Engineer: What surface does the binder cover on this DUF2730 family protein from Vibrio, given these sequences?

Target: MAGNAVNWTYVAVATANAVIAVSGWVYASKTQDSRAKRQAKNSESGRLIDKVEELFDSLVEHINDDWDSDEAIRNSYQKRVAMISKLRFLMIKIHEVDSSLPSIDHDVLKDLRKLLTNDVKASNLVKNQTVARVISNSERLLTKYSKKFD

Starting binder: SRRRRRRRRQILQQLQQILAQLNEALAELVEALESGDGEGDEEYVARFNAILDRFFQVLFEGLDEFDDEDAEVVQAMLQIVRQISKQYRQLFA

Folding the sequences together gives this model.
């Protein structure tokens, strides 16, 4: 058995249990809470927030696909610059549409610029570190947009 | 070294425990929303986000201890966190 075998099995079981449990309860909860959903579903800010999530998904895919060599990383530099610029634009528009939502998160942009546009070295360890930090920034930002009870 | 390998296993084990706690916190939040109480939902939301923050805090503290053998497990954990968080956000969409 590989040294990670126990951890991997536990992670797979936890994933399956989480998906099964949440799917049933989320379905029941959504039918019960239609009133709260109307407010977020129809707003232009909600549409823009969906685009932020899509952008982060694309960024994670880009890193997973292209962190195989220093050449691939260098050749896609302008793509990453464009993604960070688009994220900044979306943050500005979300706040313009709904001023109760936060303005530009400069810490997220600073972290992404450091991770993605400085001299980046290909390795599986750096790839995983980069993905983890992108996901952490994504969850922190998106949680700010989702907080009705904070 | 033996000390580093032992510490690496402890960190991975801790991350597994935090993932289980995150799953439980999401299930408890779903139950709270289903009950229609309305009061106390903020407490469940705060708890879920605190556990999520703790997951990343522990992960980042352990990044220097992980090696290439750990890459697949760490990637799998990250994918699970994304799925749980996506389901969480769908509760409030």

Analyst: Its three helices cover a largely nonpolar stretch of the target from W8 to V26, and a mixed helical surface that includes D57, A132, I135, E139 and F149. Every structure and binding effect here is inferred by computation, not measured.

Engineer: The opening round changes F to H at position 56, on binder helix 2, where the ring rests on target I135 and S136. What happens?

Analyst: Predicted affinity falls sharply, and no reliable pose emerges. Histidine is smaller and more polar, so it probably covers I135 poorly.

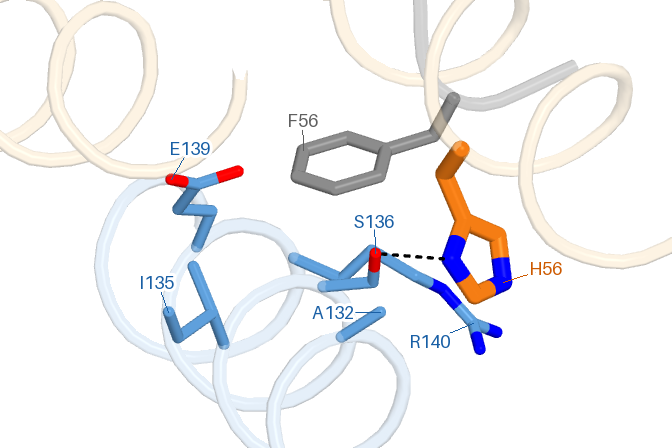
F to H at binder position 56 near target I135 and S136, with the old side chain gray, the new one orange and target residues blue. Throughout, dashed lines are the polar contacts of just the one model drawn; a bond that most other predictions lack is treated as absent in the text.

Engineer: What about D to P at position 70, in helix 3? The aspartate only grazes target N4.

Analyst: Computed binding goes down, leaving the pose uncertain. Proline lacks a backbone NH and may disturb the start of the helix.

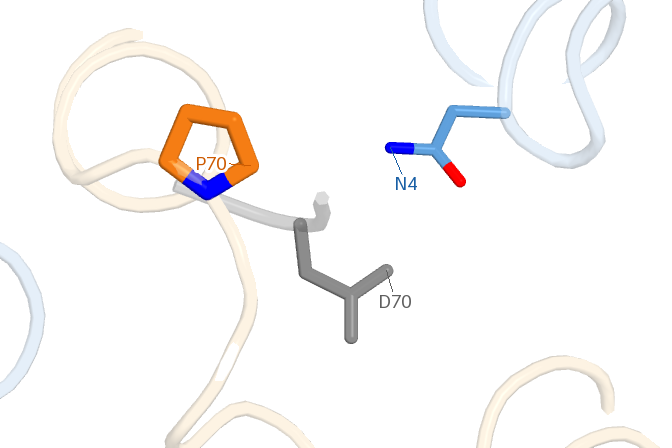
D to P at position 70, overlaid on the earlier pose near target N4.

Engineer: Take F to D at position 66 with E to M at 69. The loop phenylalanine brushes target L125, and the glutamate makes a backbone hydrogen bond to target N4.

Analyst: The pair is inferior by the score. With no dependable pose, neither mutation can be singled out.

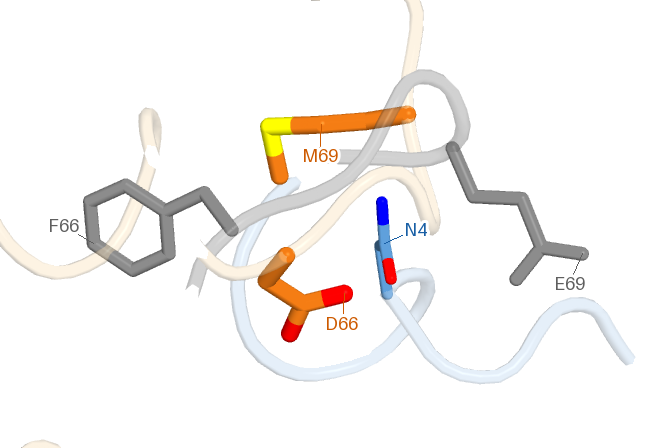
F to D at position 66 and E to M at 69, overlaid on the earlier pose near target N4.

Engineer: And F to Y at position 60, in helix 2? That ring lies against target A132, R133 and S136.

Analyst: Predicted binding is weaker, and the placement is doubtful. The added hydroxyl may be hard to accommodate there.

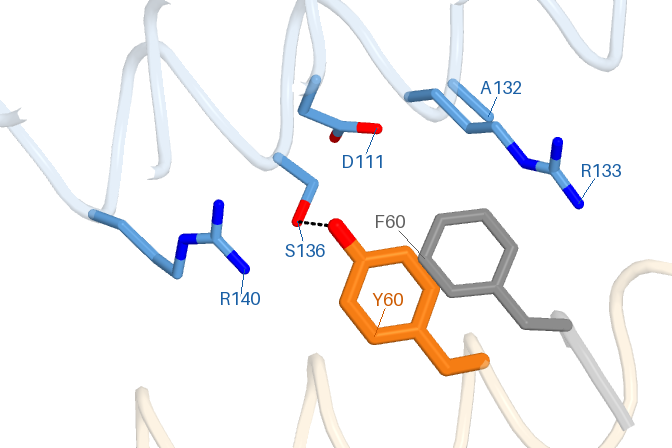
F to Y at position 60 beside target A132, R133 and S136.

Engineer: This round combines E to Q at position 34, which touches target W25 from helix 1, with F to W at 56, over target I135 and S136.

Analyst: Predicted binding is improved, making this the current lead. The pose shifts, Q34 has no lasting contact, and binder K86 reaches target E53. W56 keeps the phenylalanine's partners and may cover them more fully, though either mutation could be responsible.

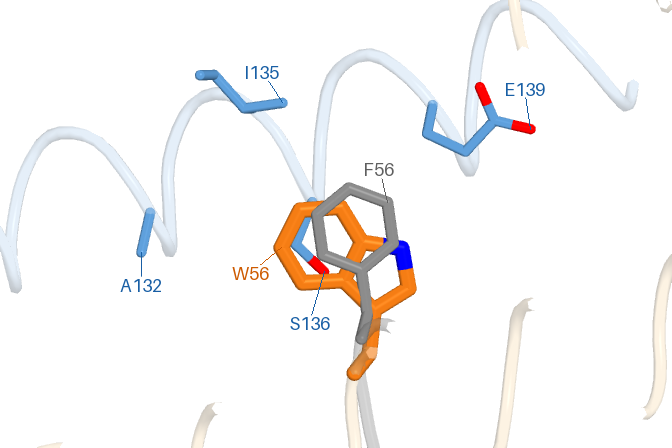
F to W at position 56 beside target I135 and S136.

Engineer: How does Q to T at position 13 fare? This helix 1 glutamine has no persistent target contact.

Analyst: Predicted affinity falls. Threonine makes none either, but the binder shifts and its F92 leaves target K148. The contacts offer no clear cause, although threonine is less suited to helices.

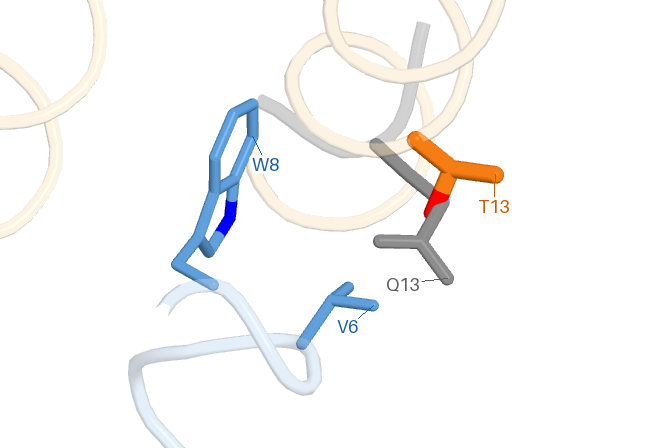
Q to T at position 13 near target V6 and W8.

Engineer: What of L to Y at position 63, where helix 2 meets target Q129?

Analyst: Computed binding goes up substantially, and this becomes the current lead. Y63 lies against target L125 and Q129 and hydrogen-bonds to their backbone. The ring likely adds coverage while the hydroxyl anchors it, something leucine cannot do. Binder W56 also gains a hydrogen bond to target E139, while binder R89 loses its salt bridge there.

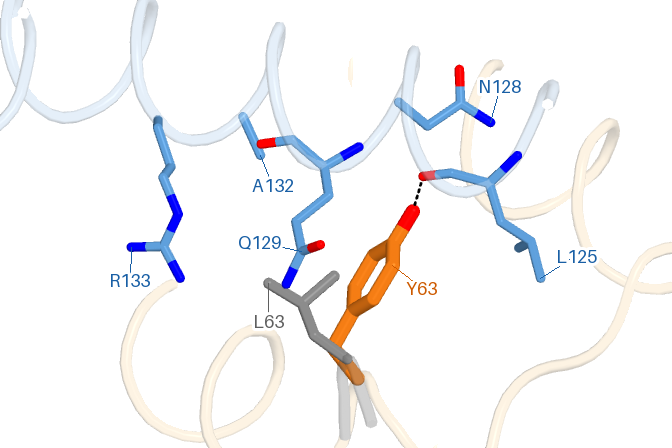
L to Y at position 63 beside target L125 and Q129.

Engineer: Consider L to Y at position 52 with I to L at 84. The helix 2 leucine touches target E139, while the helix 3 isoleucine has no stable contact in the current lead.

Analyst: Predicted binding is greatly reduced. Y52 still touches E139 and L84 stays unengaged. Binder W56 loses its hydrogen bond to E139 as R89 regains its salt bridge. Tyrosine may crowd the site, but the mutations are not separated.

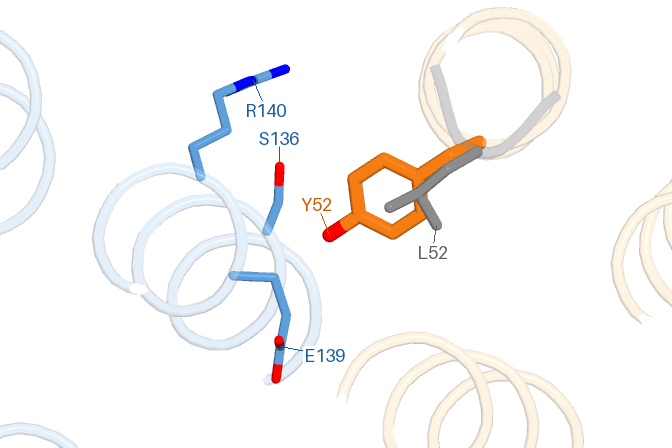
L to Y at position 52 near target S136 and E139.

Engineer: And L to N at position 12, a helix 1 residue with no consistent hold on the target?

Analyst: Predicted binding is essentially unchanged, so the current lead stays. Asparagine is no more engaged, which may explain the tolerance.

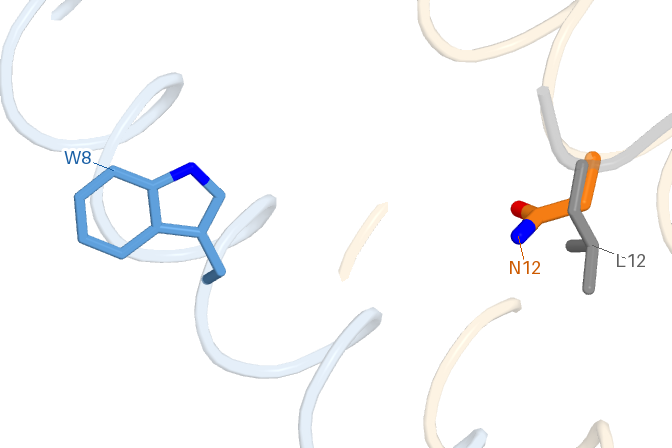
L to N at position 12 near target W8.

Engineer: Helix 3 takes D to Y at position 68 and M to S at 77. The aspartate skims target L125, and the methionine has no regular partner.

Analyst: Predicted affinity drops steeply, with no trustworthy pose. Losing the aspartate or the methionine's bulk could unsettle the helix, but the contacts don't say.

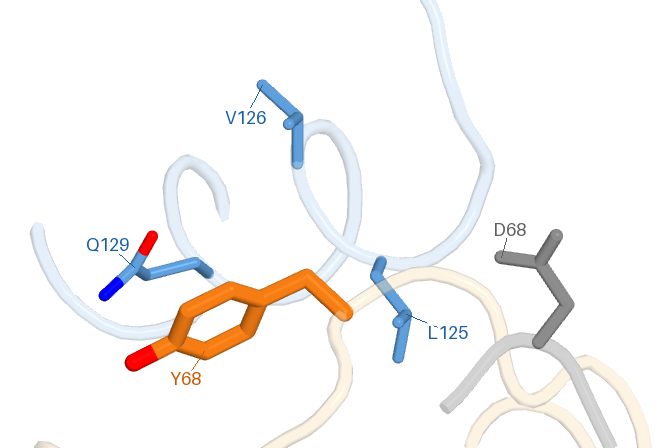
D to Y at position 68, overlaid on the earlier pose near target L125 and Q129.

Engineer: What comes of Q to L at position 87, in helix 3? The glutamine lightly touches target S23 and Y27.

Analyst: Computed binding holds about level, and the mutation is not kept. In a shifted pose, leucine settles against target A18, V19 and V22. That is a sensible nonpolar match, yet added contact need not mean added predicted affinity.

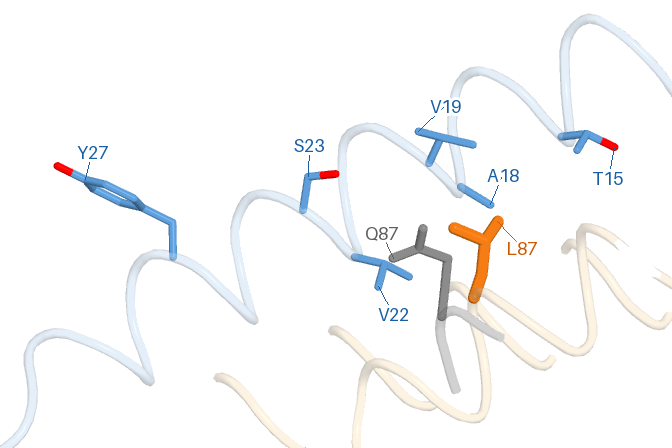
Q to L at position 87 beside target A18, V19 and V22.

Engineer: Suppose G to N at loop position 36 comes with D to E at 41, in helix 2. Neither original residue keeps a target contact.

Analyst: Predicted affinity barely moves, leaving the current lead in place. N36 stays unengaged, while the longer E41 forms a salt bridge with target K148 and touches F149. Binder R89 again displaces W56 as the polar partner of target E139, so gains and losses may cancel.

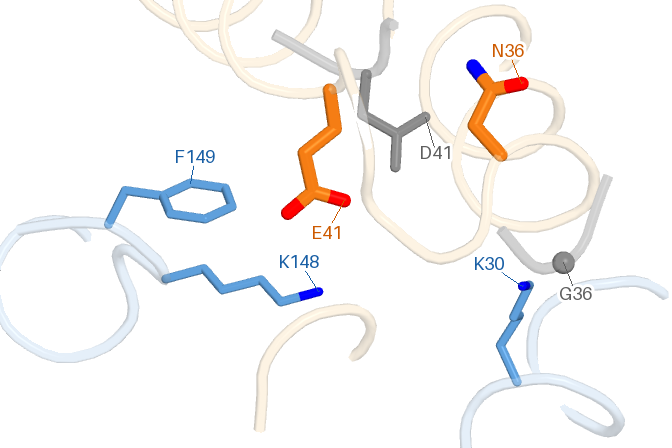
G to N at position 36 and D to E at 41, with target K148 and F149.

Engineer: How about R to Y at position 82? This helix 3 arginine forms a salt bridge with target D57 and lies on V60 and I135.

Analyst: The variant is superior by the score and becomes the current lead. Tyrosine hydrogen-bonds to D57 and keeps both nonpolar partners, which its ring probably suits better. The pose also shifts, bringing binder Q16 to target V6 and the N7 backbone, and binder L33 to target W25.

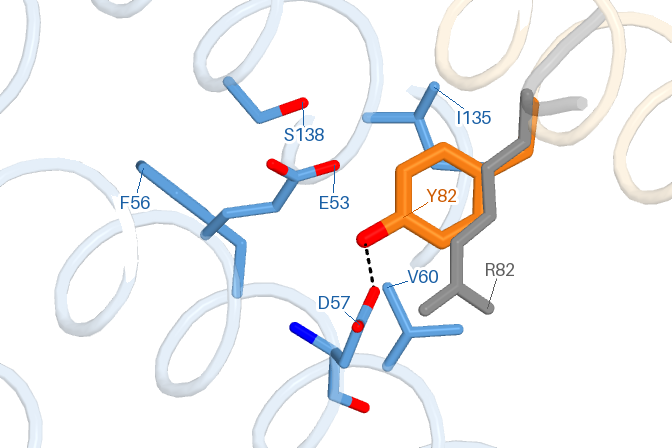
R to Y at position 82 among target D57, V60 and I135.

Engineer: Now E to Q at position 42, an unengaged helix 2 site, accompanies W to F at 56. The tryptophan covers target A132, I135, S136 and E139, hydrogen-bonding to that glutamate.

Analyst: Predicted binding is weaker. Q42 remains unengaged, and F56 keeps the other partners but loses E139. That fits a preference for tryptophan's larger ring and its NH, though neither round involving this exchange isolates it.

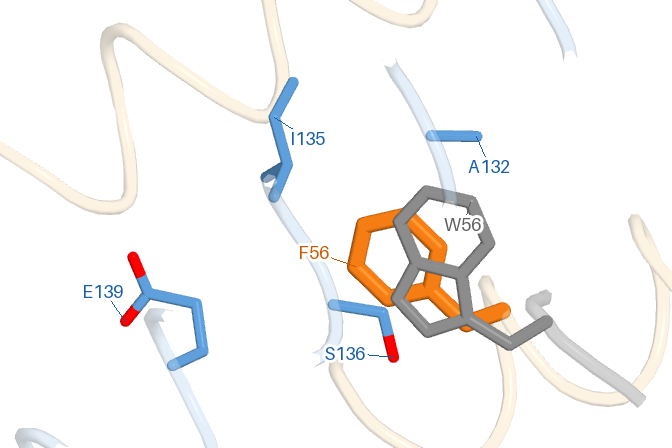
W to F at position 56 beside target A132, I135, S136 and E139.

Engineer: And F to I at position 60 with F to L at 92? The former rests on target A132, R133 and S136, the latter on K148 and F149 from helix 3.

Analyst: Computed binding goes down a long way. I60 loses its hold, L92 keeps its partners, and binder Y63 slips off target L125. Position 60 is the likelier cause, though both changed together.

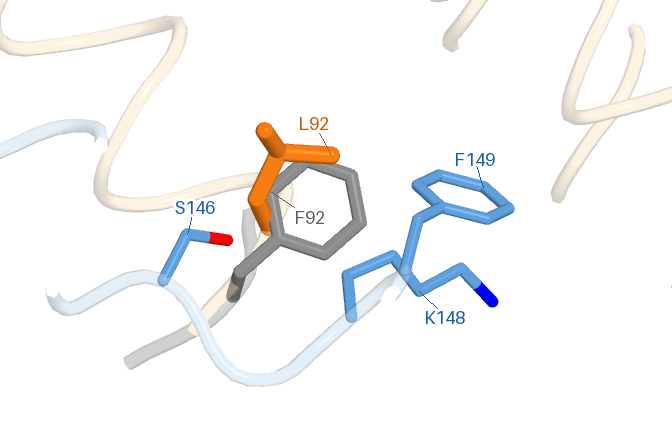
F to L at position 92 beside target K148 and F149.

Engineer: Which design is best overall?

Analyst: The one carrying Q34, W56, Y63 and Y82. Its predicted binding is far stronger than the starting binder's, and its interface is modelled with confidence.

Final binder: SRRRRRRRRQILQQLQQILAQLNEALAELVEALQSGDGEGDEEYVARFNAILDRFWQVLFEGYDEFDDEDAEVVQAMLQIVYQISKQYRQLFA

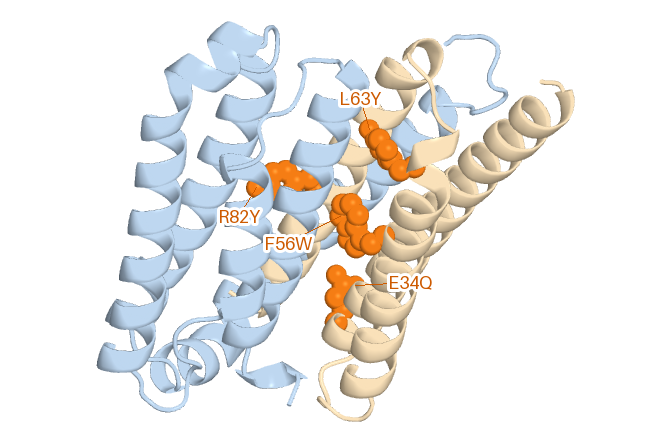
The final complex, with the target pale blue, the binder pale orange and side chains that differ from the start as orange spheres.

Engineer: So what does this target want from a binder?

Analyst: The predictions favor aromatic side chains, with polar groups where the target offers a partner. The clearest cases are tyrosine at binder position 63, reaching the backbone of target L125 and Q129, and tyrosine at 82, joining target D57 to the nonpolar V60 and I135. Phenylalanine suits position 60, over target A132, and tryptophan probably suits 56, between target I135 and E139. Nonpolar binder residues such as L26, V30 and I80 cover the target's W8 to W25 stretch.

The predictions disfavor histidine at binder position 56, tyrosine at 60, proline at 70 and threonine at 13. Tyrosine at 52, isoleucine at 60 and the mutations at 66, 68, 69 and 77 also call for caution, though they appear only in pairs. Extra contacts at 41 or 87 bring no clear predicted gain.